Q: The target is a 4Fe-4S ferredoxin from Eubacteriales, possibly one domain of it: MLLLRGTTLTARRKAGGKSTVYVAAKVTKEKCSGCKLCIFTCPDPNVIKFVKANKKVEVDETRCKGCGLCAAVCPKGALAVSSL

The starting nanobody, numbered sequentially along its chain: QVQLVESGGGLVQTGGSLRLSCAASGRTEYIDMMGWFRQAPGKEREFVSSIEIESGRKFYANSVKGRFTISRDNAKNTVYLQMNSLKAEDTAVYYCAALRSEDDDSPGDDFEIYWGQGTQVTVSS

The predicted pose of the binder on its target:
């Protein structure tokens, strides 16, 4: 009886392969300079965090909507949106 | 808390210039970055420019590089956006924003973003 949402799938469990419906930003930490511009531009304040211990950013992929704003602004190319 | 007040918006012809100002007050001591975003009717808010307060390092969206310049006045906690060679596509509400650090050694979620009310920029032929 439970139907998936119309044209938008928000399932968090893999069911035979990731589809393009589940895109999220991913960080290449080696490239990240810790400038926090991605945090500044992200519309959801709970998605991207700055980790003080290594001075890099991390993305909560479960909250990320895949809008790509962080990748567009990153001066080091450390963020990219890809299929999960 | 941080209060942000923008000024300097208005109507200008294509090719013209405007200078936006944003004055920060309140708990300004831990502001890490200040900058500008814009939102045109029916579109998503987009990043325009920012400046890191400590280092002075500046960032620009590709669409405004070479035309817009961000600067700041340390004595007044004020940032400016000099907007030259304005185009119709620059028409938007411009919002000042500030990223404030919490210096409590908690990793992760240590930043808050504060927004101004916005100032209208309209570029006409």
């Amino acid at each position: 009886m439970l139907l998936l949402r119309g044209t938008t799938l928000t399932a968090r469990r893999k069911a035979g392969g990731k589809s393009t419906v589940y895109v999220a930003a991913k960080v290449t930490k080696e490239k990240c300079s810790g400038c926090k511009l991605c945090i500044f531009t992200c519309p959801d304040p709970n998605v991207i965090k700055f980790v003080k211990a290594n001075k890099k950013v991390e993305v909560d992929e479960t909250r990320c909507k895949g809008c790509g704003l962080c990748a567009a602004v990153c001066p080091k190319g450390a963020l990219a949106v890809s299929s999960l | 808390q941080v209060q942000l007040v923008e000024s300097g918006g208005g109507l200008v012809q294509t090719g013209g210039s405007l200078r936006l100002s944003c004055a920060a007050s309140g708990r300004t001591e831990y502001i890490d970055m200040m900058g500008w975003f814009r939102q045109a009717p029916g579109k998503e808010r987009e990043f325009v420019s920012s400046i890191e307060i400590e280092s002075g390092r500046k960032f620009y969206a590709n669409s405004v590089k070479g035309r817009f310049t961000i600067s700041r006045d340390n004595a007044k906690n004020t940032v400016y956006l000099q907007m030259n060679s304005l185009k119709a596509e620059d028409t938007a509400v411009y919002y000042c924003a500030a990223l404030r650090s919490e210096d409590d050694d908690s990793p992760g979620d240590d930043f808050e973003i504060y927004w101004g009310q916005g100032t209208q920029v309209t570029v006409s032929s």

A: Every structure and outcome here is a computer prediction, and nothing has been measured in a lab.

Q: The first step mutates the binder with M33R+D109S+F111Y. What happens?

A: M33 in CDR1 rests on the target's F40. In CDR3, D109 has no steady partner and F111 lies against the target's K36 and F50. Predicted affinity falls sharply. The variant has no reliable binding pose, so the loss cannot be traced to one mutation.

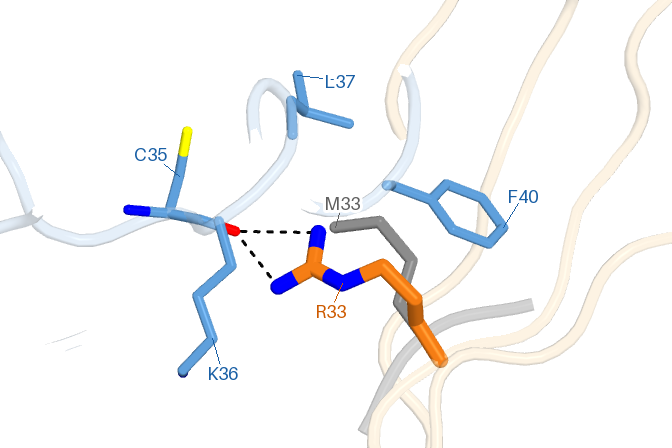
M33R near the target's C35, K36, L37 and F40, with old side chains gray, new ones orange and target residues blue. Dashes in these pictures mark polar contacts in a single prediction; the text counts only contacts that most of the models share.

Q: What about M33K+P107Y+D109Y?

A: This again replaces the methionine on the target's F40 and the unengaged D109, along with CDR3's P107, which grazes the target's K52. The variant ranks far lower. Its placement is uncertain, leaving open which change is responsible.

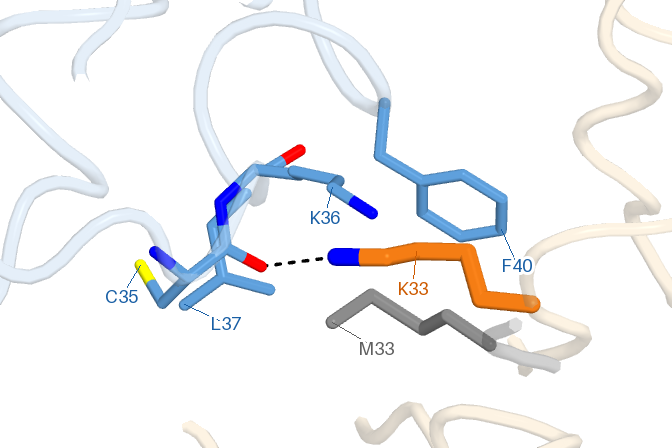
M33K beside the target's C35, K36, L37 and F40.

Q: And S50N+F59H+F111Y?

A: In CDR2, S50 touches the target's F40, and F59 covers its C35, L37 and P75. F111 meets its K36 and F50. The rank is about level, so the starting design remains the current lead. N50 adds the target's L37, H59 lets go of C35, and Y111 keeps the old contacts. The backbone of binder D109 also hydrogen-bonds to that of target F50. Small gains and losses may cancel.

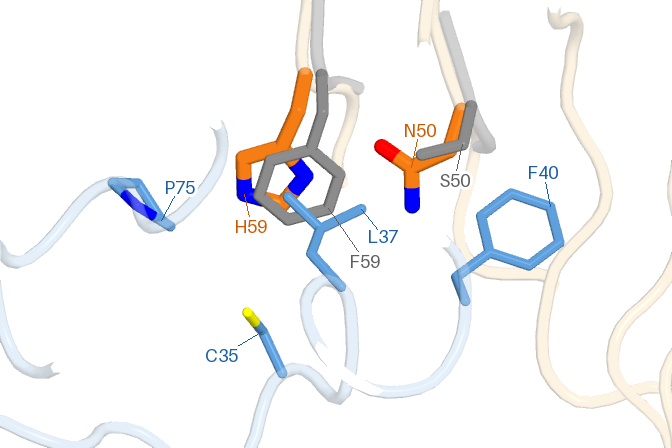
F59H and S50N with the target's C35, L37, F40 and P75.

Q: How does D103Y+G108I+F111M fare?

A: All are in CDR3. D103 has no lasting contact, G108 only brushes the target's F50, and F111 leans on its K36 and F50. The set is expected to help and becomes the current lead. I108 packs against the target's K49 and V51, M111 keeps only K36, and Y103 stays free. Binder L99 gains the target's I39, and binder D104 forms a salt bridge and hydrogen bond with its K52. Giving glycine's position a hydrophobic side chain plausibly covers more of the target's strand, though no mutation is isolated.

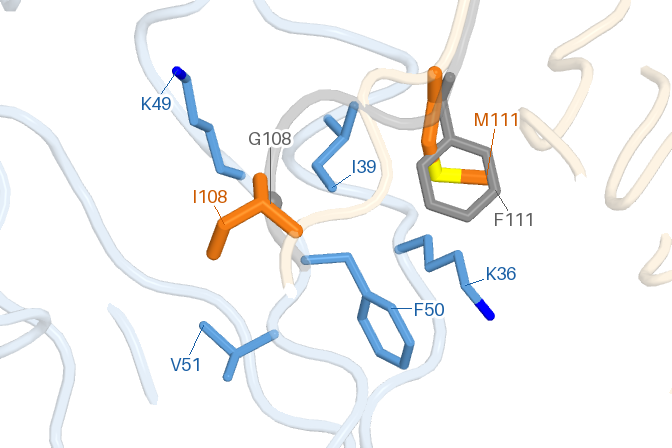
G108I and F111M among the target's K36, I39, K49, F50 and V51.

Q: What does M34I+L99F+D105P do?

A: CDR1's M34 skims the target's F40, while in CDR3, L99 sits on I39 and F40 and D105 skims K52. The result is far inferior by the score, with no dependable pose. Phenylalanine might crowd the target's helix, or proline might distort the loop.

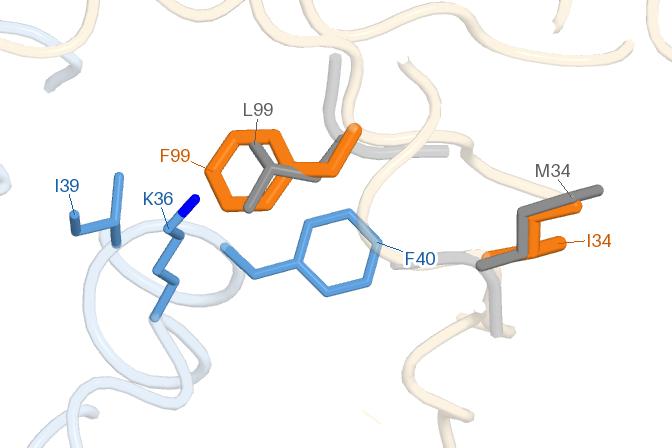
L99F and M34I near the target's K36, I39 and F40.

Q: Next is M33K+D110A+I113K. How does it compare?

A: In the current lead, M33 touches the target's L37 and F40. In CDR3, D110 lightly meets its K49 and I113 rests on F40. Predicted affinity rises, and these mutations are carried forward. Both lysines still pack on F40, while K33 hydrogen-bonds to the backbone of the target's C35, and K113 to that of F40 and C42. A110 has no steady partner, and binder F59 loses C35.

Lysine probably suits these spots because its carbon chain can lie on the ring while its amine reaches backbone carbonyls. M33K was also in the second step, so that loss likely came from its companions or its context.

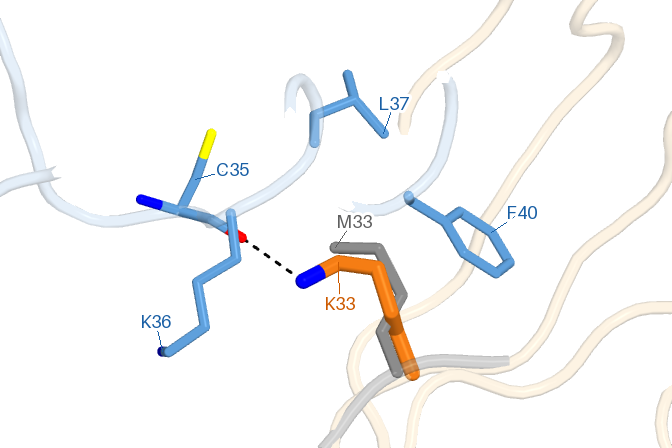
M33K with the target's C35, K36, L37 and F40.

Q: What of G35L+A98I+S106N?

A: The binder's G35 in CDR1 and A98 in CDR3 are at the fringe of the target's F40, and S106 has a backbone hydrogen bond with its K52. This is expected to hurt badly, and no convincing pose emerges. Enlarging small residues beside F40 may leave the ring too little room.

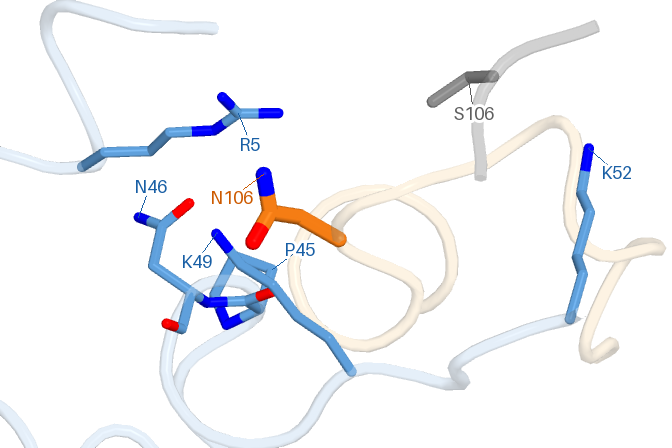
S106N, laid onto the earlier design's pose, near the target's R5, P45, N46, K49 and K52.

Q: And S106Y+I108Y+D109M, all in CDR3?

A: S106 has that bond to the target's K52, and I108 packs on its K49 and V51. D109 pairs backbones with F50 and touches F50 and K52. The variant is superior by the score and takes over as the current lead. Y108 spans the target's K49, F50 and V51 and hydrogen-bonds to E58. M109 keeps the backbone pairing and the K52 contact, while Y106 has no stable contact. Binder D104 trades its backbone hydrogen bond with K52 for packing. Tyrosine's broad ring and polar tip may explain the gain, though the mutations arrive together.

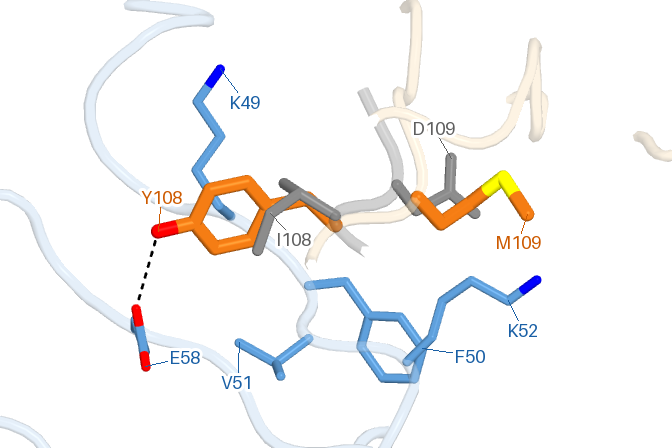
I108Y and D109M along the target's K49, F50, V51, K52 and E58.

Q: How about K33F+D104W+Y108W?

A: K33 bonds to the target's C35 backbone and touches L37 and F40, D104 holds the salt bridge with K52, and Y108 covers K49 through V51 and reaches E58. Predicted affinity falls steeply. F33 packs on the target's C35, K36, L37 and F40 but loses the hydrogen bond. W104 has only a backbone bond with K52, and W108 retains just K49. Bulk seems a poor substitute for the polar links.

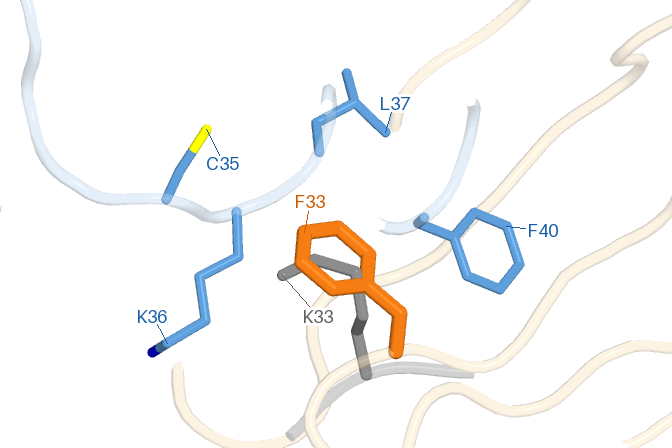
K33F against the target's C35, K36, L37 and F40.

Q: What follows from S50N+Y108L+K113W?

A: Binder S50 and K113 both touch the target's F40, with K113 also bonding to its backbone and C42's. Y108 lies along the target's strand. The design ranks much lower and has no trustworthy pose. S50N was tolerated in an earlier combination, so suspicion falls on the other mutations, which remove the hydroxyl and amine that make hydrogen bonds.

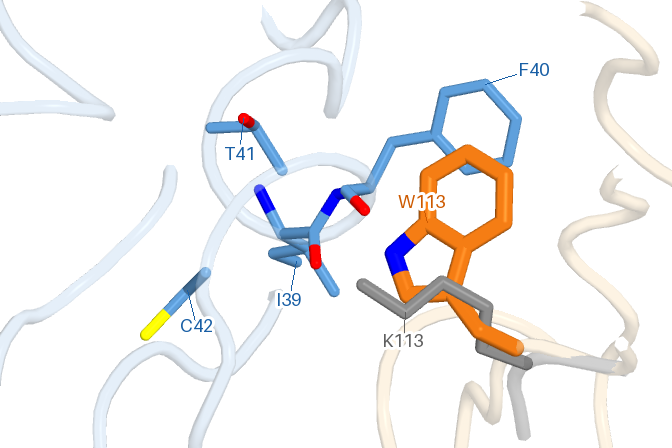
K113W, laid onto the earlier design's pose, beside the target's I39, F40, T41 and C42.

Q: And S50L+A97T+L99M?

A: Binder S50 and CDR3's A97 and L99 all touch the target's F40, and L99 also meets I39. The set is expected to hurt greatly. Those contacts persist, and L50 adds the target's L37. However, binder D32 loses its salt bridge with K36, and framework F47 leaves L37 and picks up T41 and L69. Larger side chains around F40 may shift the whole fit.

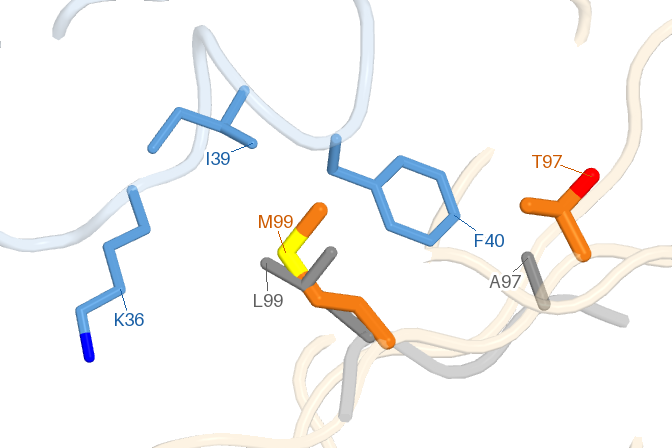
L99M and A97T near the target's K36, I39 and F40.

Q: Where does A97L+L99I+M111Q land?

A: A97 contacts the target's F40, L99 its I39 and F40, and M111 its K36. The variant ranks far below the current lead, without a settled pose. Crowding at 97 would fit the previous step, but branching at 99 or polarity at 111 could also matter.

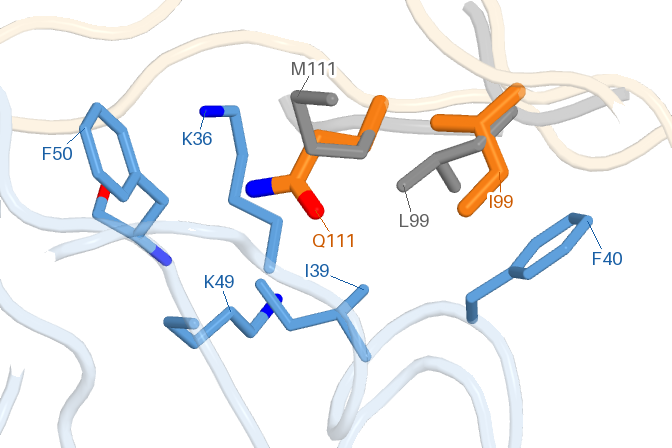
L99I and M111Q, laid onto the earlier design's pose, with the target's K36, I39, F40, K49 and F50.

Q: What about K33M+R57E+M109Y?

A: K33 bonds to the target's C35 backbone and packs on L37 and F40, CDR2's R57 grazes C35, and M109 pairs with F50 and touches K52. The result is inferior by the score. M33 keeps the packing without the hydrogen bond, E57 still only grazes C35, and Y109 adds packing on F50. Binder D32 loses its salt bridge with the target's K36. The missing polar links probably outweigh the extra packing.

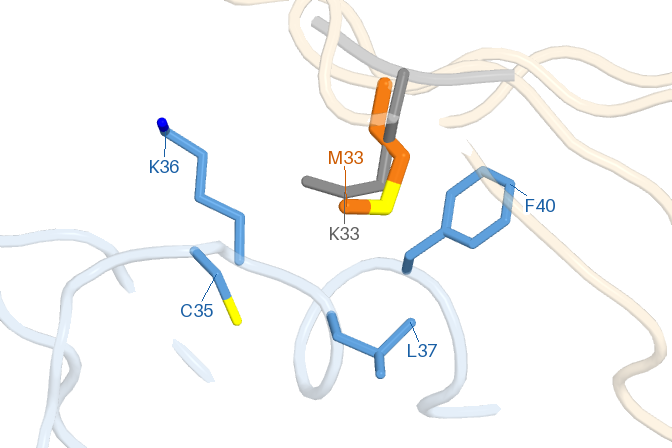
K33M next to the target's C35, K36, L37 and F40.

Q: How does L99F+Y108F+M109D turn out?

A: L99 sits on the target's I39 and F40, Y108 links its strand to E58, and M109 runs beside F50 and K52. Predicted affinity falls a long way, and the pose is unresolved. L99F has now appeared in two large losses, though never alone, and F108 lacks the hydroxyl that reached E58.

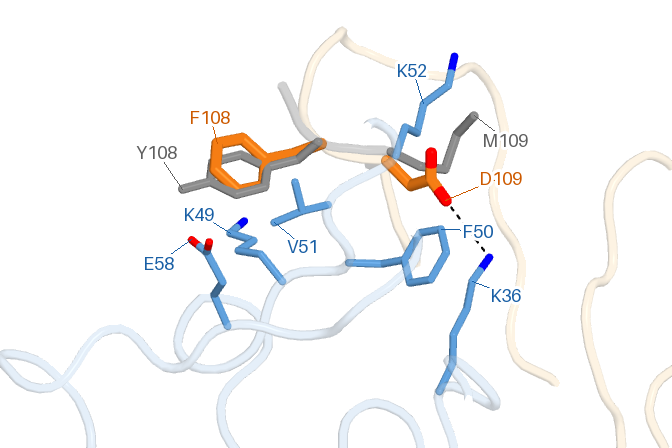
Y108F and M109D near the target's K36, K49, F50, V51, K52 and E58.

Q: And K33G+G35Y+S50H?

A: Binder K33 bonds to the target's C35 and touches L37 and F40, binder G35 skirts F40, and S50 packs on it. This ranks far lower. G33 loses steady contact, while Y35 takes over the packing and both Y35 and H50 bond to the C35 backbone. Yet framework F37 loses the target's T41, F47 loses F40, and CDR2's F59 loses L37. The new rings may prop the binder's hydrophobic face away from the helix.

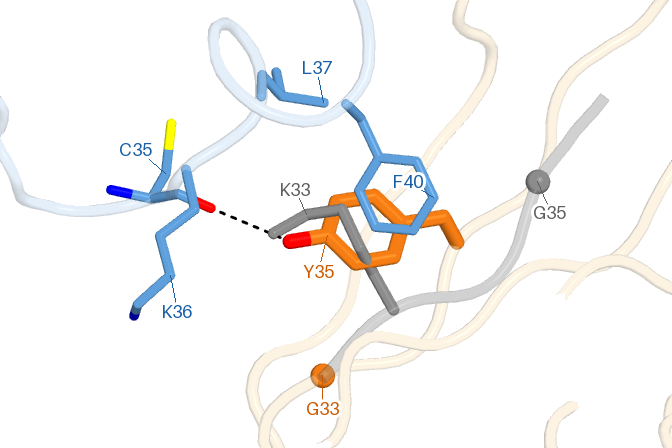
G35Y and K33G with the target's C35, K36, L37 and F40.

Q: What does A98I+Y108M+M109D give?

A: A98 hardly touches the target's F40, Y108 covers K49 through V51 and bonds to E58, and M109 meets F50 and K52. The variant is much inferior by the score. I98 remains peripheral, M108 keeps only K49, and binder F47 loses F40. D109 preserves the backbone pairing and gains a salt bridge with K52, which apparently cannot offset the losses.

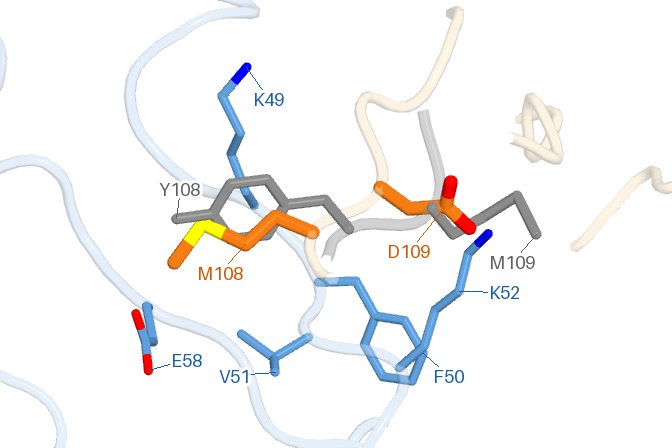
Y108M and M109D beside the target's K49, F50, V51, K52 and E58.

Q: Which design is best overall?

A: The one from the eighth step, which ranks far higher than the start and has a confidently predicted interface. It carries M33K+D103Y+S106Y+G108Y+D109M+D110A+F111M+I113K.

Its sequence is: QVQLVESGGGLVQTGGSLRLSCAASGRTEYIDKMGWFRQAPGKEREFVSSIEIESGRKFYANSVKGRFTISRDNAKNTVYLQMNSLKAEDTAVYYCAALRSEYDDYPYMAMEKYWGQGTQVTVSS

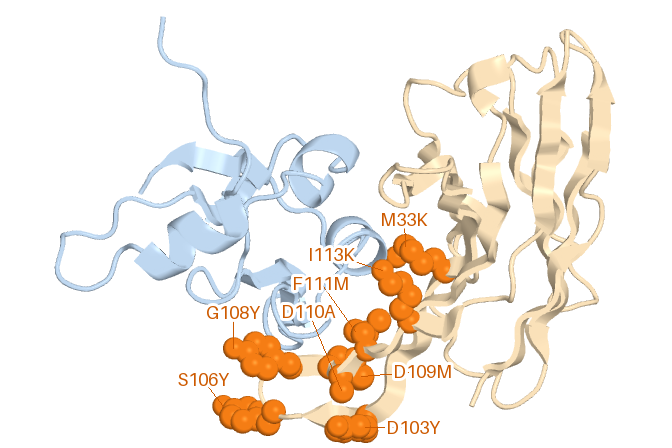
The whole final complex, with the target pale blue, the binder pale orange and side chains that differ from the start as orange spheres.

Q: What does this target want from a binder?

A: The predictions favor a snug enclosure of the target's F40, built from binder F37, F47 and L99 and the small S50 and A97. Binder F47 and F59 also cover the target's L37 and, respectively, V73 and P75. At the rim, they favor lysines at binder positions 33 and 113 that both pack and reach the target's backbone, with D32 and D104 pairing with its K36 and K52. Along the target's strand, they favor tyrosine at 108, reaching E58, and backbone pairing at 109, which several side chains allow.

Since every step combines mutations, these preferences are inferences. The predictions argue against enlarging binder positions 35, 97 and 98, replacing L99 or Y108, and trading the rim's hydrogen bonds and salt bridges for hydrophobic bulk.